User: A phenylalanine ringed by binder side chains marks this site on sulfhydryl oxidase from Piroplasmida.

The target sequence is MVWLFSYIKDAFKRCEDAACRDEHDPSLVASATGTTLPPTRSELGRAGWLYLHSLAANFPDNPTELDSLRVKAWCYSFAELYPCHICKDGLVEIYKRIPPVTDNRRQFLLWTHDLHNAVNRDLSYPVFNATYEDLLRKYGPGGNV

The starting minibinder is SLREEMREFYEKQSPLVKDKELKAKFKKQYEITQKFLEKYEDSDDEEDQKILEDLIQEIFNILVLAFPDKFDDVY

Here is the predicted structure of the unmutated complex.
């Protein structure tokens, strides 16, 4: 029950430690970004989710039939070609329960949200409940120039 | 106590919320959660624990939007 509040507090605590402040040194960050390969599963996951959610938030509100078919094919290829075999098997299994929905921006963006929470539930991570409008605010084409 | 820990957290982090709408949502949710805790903080009742989980879940939902860099490992 209180586990989620402990998780919240820990998220804010990580950047207040002296070690965290030293890791924000521009010279240390530049060195780390230039030397650490291959990406961790966590780094790969964050990049994948950022791309997937951004793709959906920028998908047309009224797509052509071709737009919808292309992005659906992309979703299946993305899962099948995911560069982590165990992660790929998990995504393919979740797609059976929650297949991609690409009829319009609203349905596609909400599908990416449901997918993300399904993965998080399987990993025992906190889930994030959001409205379509929240997701557009977070990933949409709004405030960026 | 959980109530005191939540008050300390809210007082520290609420001023850092830049979005006015999210700041107002955070304040409202904090106040609702605190009033619940005043009466039910020590309850072992399963329904009360579920209600508290839902209240904290909504705080989390607001914070993911307000502080995205803190939660990029999850969402």

How do they meet?

Reply: All structures and binding effects here come from evaluating modelled interfaces, not from measurement. The binder's first and third helices cover target F5, I8 and that phenylalanine, F12, while its tail reaches target H113 and H116.

User: Round one changes the binder's Q to R at position 13 and D to P at 72. What happens?

Reply: Q13 rests on target F12, and D72 on target R46. The pair is predicted to be very damaging, leaving no reliable pose. Proline may disrupt the fourth helix, though either substitution could be responsible.

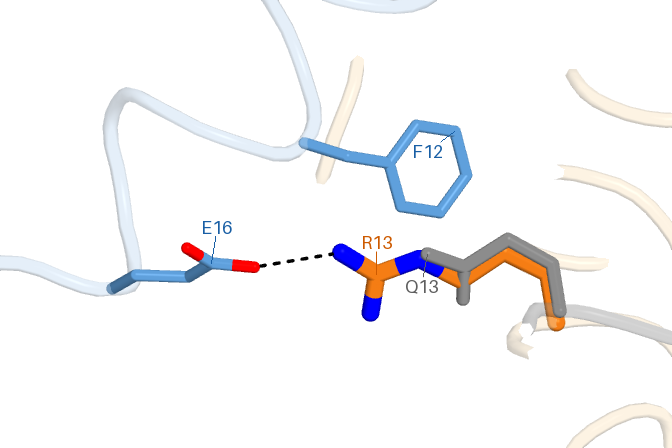
Q to R at position 13 near target F12 and E16, with the old side chain gray, the new orange and target residues blue. Each close-up shows one of several predicted models, with close polar atoms joined by dashes; the text follows the consensus of the predictions, so the two can differ.

User: What about E to D at 21 with F to Y at 71?

Reply: E21 forms a salt bridge with target R137, and F71 lies against target Y7, A11 and F12. Predicted binding is far worse, with no dependable placement. Aspartate may fall short, or the added hydroxyl may suit that greasy patch poorly.

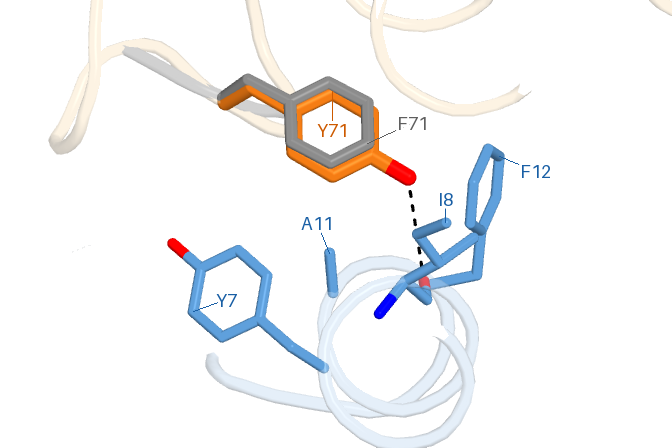
F to Y at position 71, with target Y7, I8, A11 and F12.

User: And E to K at 47 with V to L at 74?

Reply: E47 has no lasting target contact. V74 touches target Y7 and P126, and its backbone hydrogen-bonds to H116 and N120. This design is predicted to bind better and becomes the current lead. L74 keeps those bonds and P126, trading Y7 for Y125. Its longer reach may help, although K47, still without a partner, could contribute.

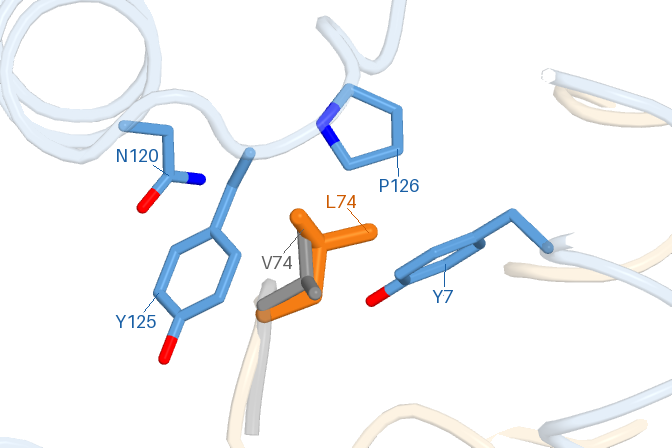
V to L at position 74, with target Y7, N120, Y125 and P126.

User: Next, F to W at 36 and F to H at 60?

Reply: F36 makes no regular target contact, while F60, on the third helix, nestles among target L4, Y7, I8, P126 and F128. The predicted effect is strongly negative, and no trustworthy pose emerges. Polar histidine probably suits this hydrophobic pocket badly, though tryptophan might also strain the binder.

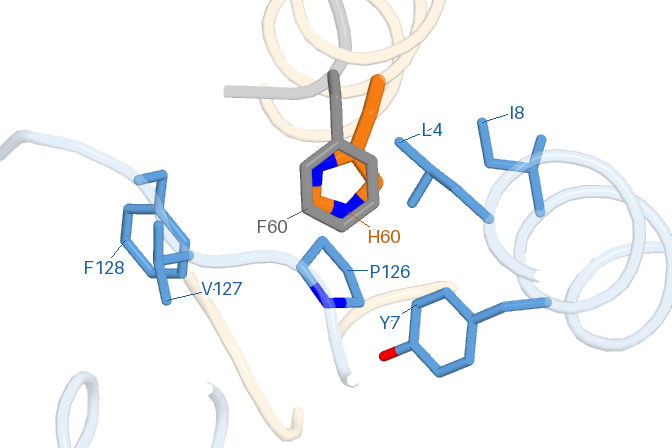
F to H at position 60, with target L4, Y7, I8 and P126 to F128.

User: Suppose Q to R at 13 returns, with Q to N at 57?

Reply: Q13 sits on target F12. Q57 touches target L4 and hydrogen-bonds to the V127 backbone. Binding is predicted to be much worse, without a credible pose. Shorter asparagine may miss that bond, and R13 is suspect after appearing in both this round and the first.

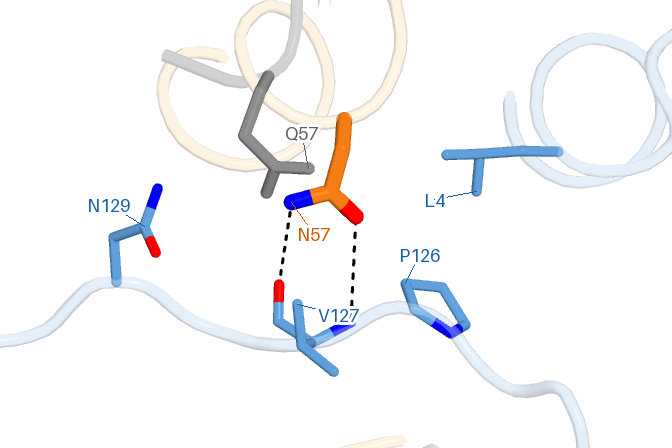
Q to N at position 57, with target L4, P126, V127 and N129.

User: How about L to H at 16, K to A at 28 and F to I at 60?

Reply: Only F60, in its pocket, steadily touches the target. The set is predicted to be highly damaging. I60 retains target L4, I8 and P126 but loses Y7 and F128, and the binder's E21 salt bridge disappears. Isoleucine may underfill the pocket, though the other substitutions could disturb the fold.

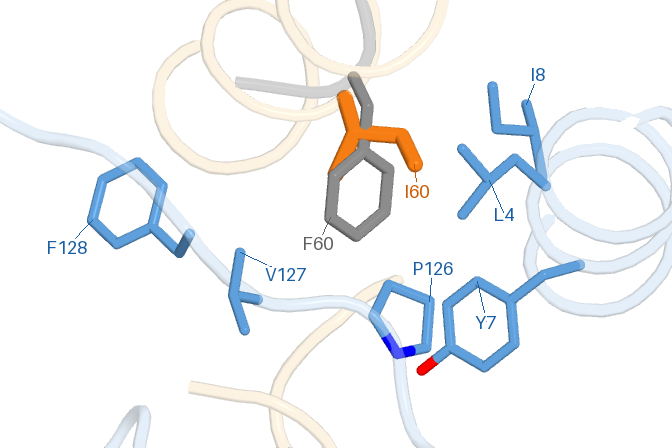
F to I at position 60, with target L4, Y7, I8 and P126 to F128.

User: And L to E at 22 with F to M at 60?

Reply: L22 has no persistent target contact, and F60 fills the pocket. The variant is predicted to bind worse. M60 reaches target Y7, I8 and P126 but misses L4 and F128, and the E21 bridge goes again. A flexible chain seems a poor stand-in for the ring, though E22 may share the blame.

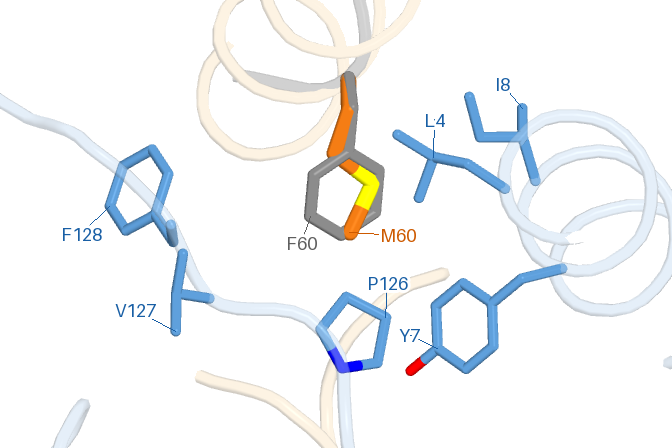
F to M at position 60, with target L4, Y7, I8 and P126 to F128.

User: What of E to G at 5 and L to F at 63?

Reply: E5 pairs with target K9, and L63 sits against target I8 and F12. The predicted effect is sharply negative, with the pose left uncertain. Glycine gives up a charge and may loosen the helix, while phenylalanine may crowd its neighbours.

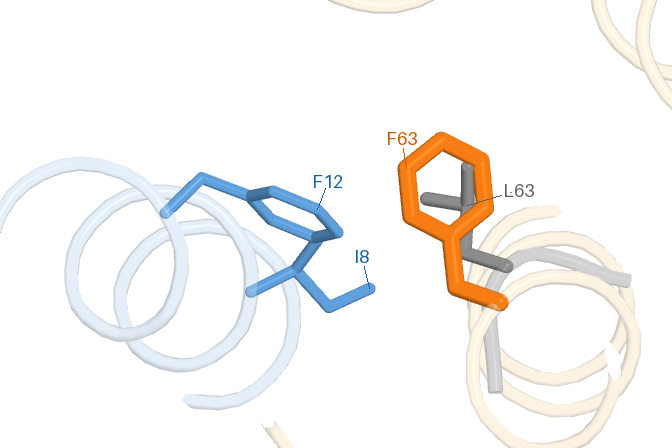
L to F at position 63, with target I8 and F12.

User: Then E to K at 21 with F to S at 67?

Reply: E21 bridges to target R137, and F67, in a loop, covers target F12. The pair is predicted to bind far worse and yields no convincing pose. Lysine could repel R137, and serine would offer F12 little cover.

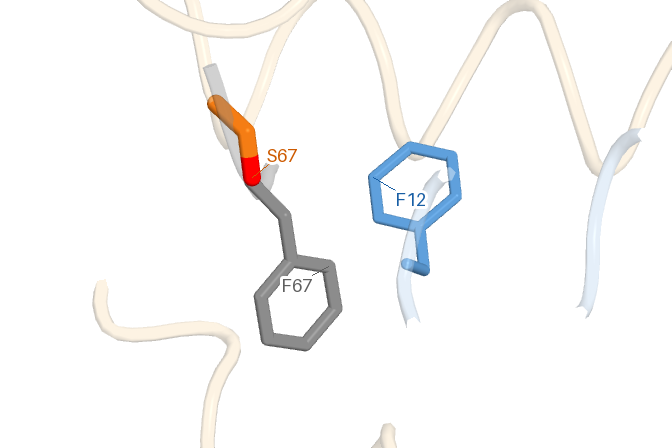
F to S at position 67, beside target F12.

User: What about V to M at 64, L to Y at 74 and Y to L at 75?

Reply: V64 touches target F128, and L74 meets target Y125 and P126. Terminal Y75 lies among target H53, H113, H116, F128, L135, K138 and Y139, hydrogen-bonding to H113. The combination is predicted to be damaging. M64 keeps F128, but the tail moves: Y74 meets target R41, S42, L123 and Y125, and L75 settles near W49, Y82 and L91. The new position apparently fails to replace the original anchor.

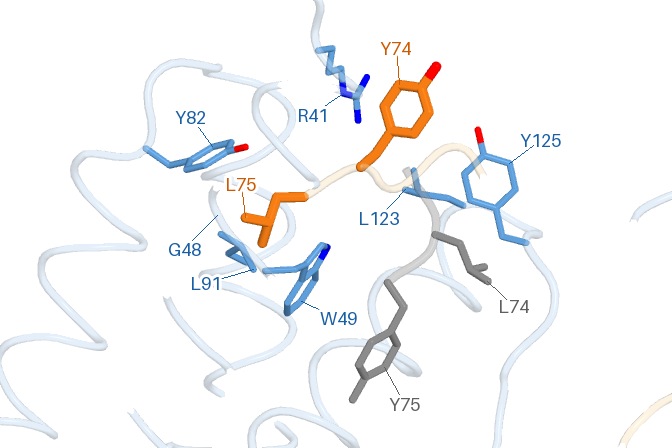
Y to L at position 75 and L to Y at 74, with the old binder laid onto the new pose, near target R41, W49, Y82 and Y125.

User: And F to M at 9, E to K at 53 and Y to A at 75?

Reply: F9 contacts target F5, I8 and F12, E53 grazes target M1, and Y75 occupies the histidine-lined pocket. Predicted binding is much worse, and no pose is reliable. Removing both rings plausibly costs too much packing.

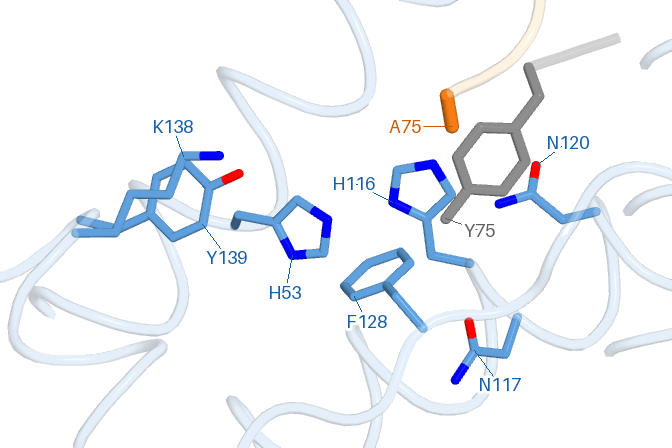
Y to A at position 75, with target H53, H116, F128 and Y139.

User: Now E to K at 21 with V to A at 64?

Reply: These residues meet target R137 and F128, respectively. The predicted effect is heavily negative, with no settled pose. Charge repulsion could again matter, as could a gap beside F128.

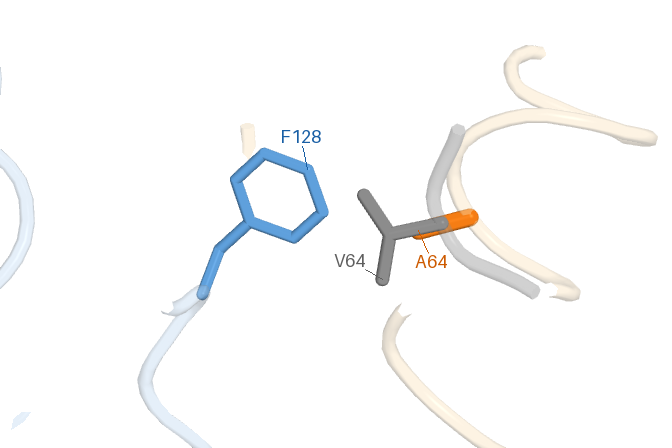
V to A at position 64, beside target F128.

User: How do K to V at 70 and D to Q at 72 fare?

Reply: In the current lead, K70 touches target F12 and D72 only brushes target R46. The pair is predicted to be advantageous and is carried forward. V70 contacts target A11, F12 and C15, Q72 rests against R46, and binder D69 gains target R21. Valine probably suits this nonpolar patch, but its share cannot be separated from glutamine's.

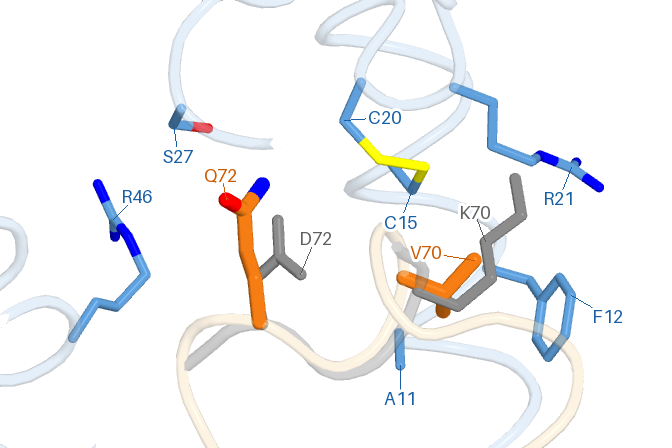
K to V at position 70 and D to Q at 72, with target A11, F12, C15 and R46.

User: What about F to H at 60, D to Y at 69 and Y to F at 75?

Reply: F60 and Y75 occupy their pockets, and D69 touches target R21. This variant is predicted to bind far worse and lacks a dependable pose. Phenylalanine cannot make tyrosine's side-chain hydrogen bond, but H60 and Y69 obscure what that costs.

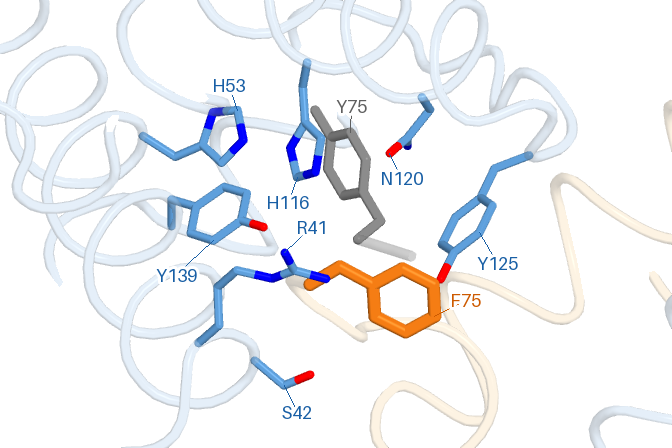
Y to F at position 75, laid onto the earlier design's pose, near target H53, H116, N120 and Y139.

User: And K to R at 25, I to K at 32 and L to T at 52?

Reply: K25 and I32 have no stable target contacts, while L52 touches target V2. The predicted effect is positive, making this the current lead. R25, on the second helix, forms a salt bridge with target D134, despite the like-charged R137 nearby. That bridge may explain the gain, though K32 and T52, neither steadily touching the target, could act indirectly.

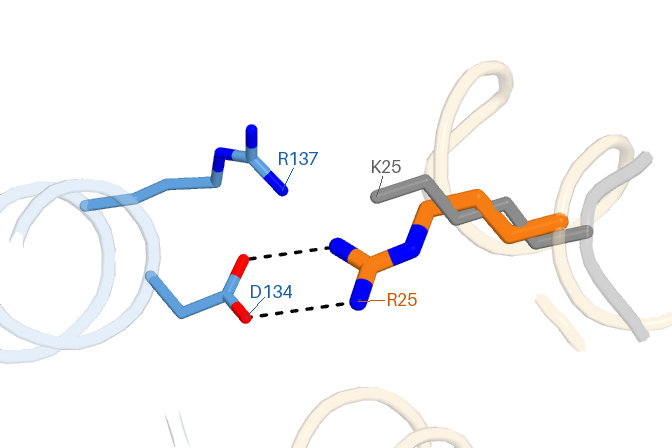
K to R at position 25, with target D134 and R137.

User: What about E to A at 5 with F to L at 60?

Reply: E5 pairs with target K9, and F60 spans its pocket. The design is predicted to bind worse. A5 touches target F5 instead, and L60 keeps only I8 and P126. Both the lost bridge and the thinner packing probably count.

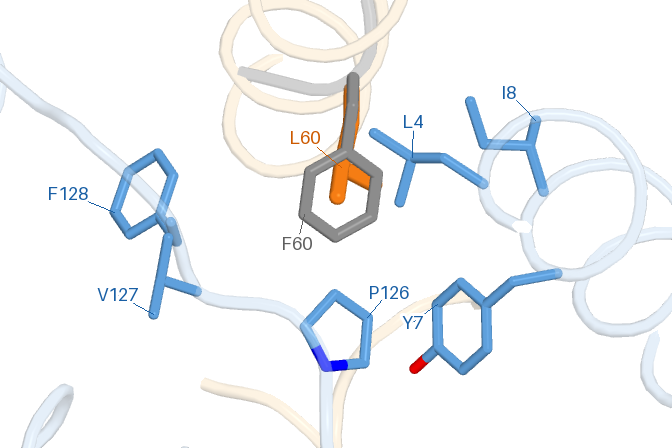
F to L at position 60, with target L4, Y7, I8 and P126 to F128.

User: Which design is best overall?

Reply: The round fifteen design, predicted to bind far better than the start, has a confidently modelled interface and carries R25, K32, K47, T52, V70, Q72 and L74.

Its sequence is SLREEMREFYEKQSPLVKDKELKARFKKQYEKTQKFLEKYEDSDDEKDQKITEDLIQEIFNILVLAFPDVFQDLY

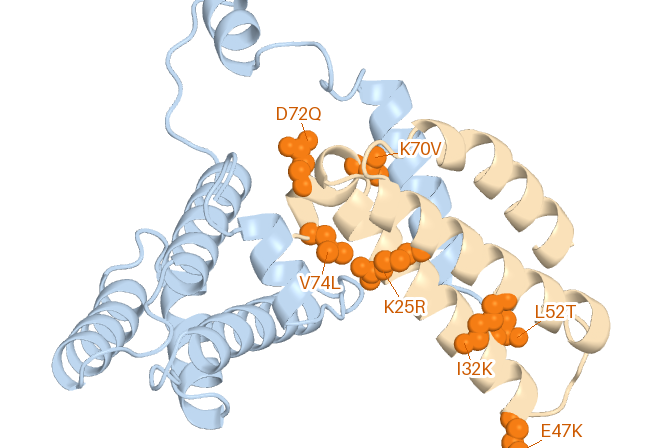
The final complex, with the target pale blue, the binder pale orange and side chains that differ from the start as orange spheres.

User: So what does this target want?

Reply: Substitutions always come in groups here, so individual preferences are inferences. The predictions favor phenylalanine at binder position 60, spanning target L4 to F128, and tyrosine at 75 among the histidines. They favor binder F9, L63, F67, V70 and F71 around target F12, with V64 on F128 and L74 beside Y125 and P126. At the rim, they favor binder E5, E21 and R25 opposite target K9, R137 and D134, and Q57 reaching the V127 backbone. They disfavor designs with aliphatic or polar replacements at 60, any tested replacement at 75, arginine at 13, lysine or aspartate at 21, or proline in the last helix.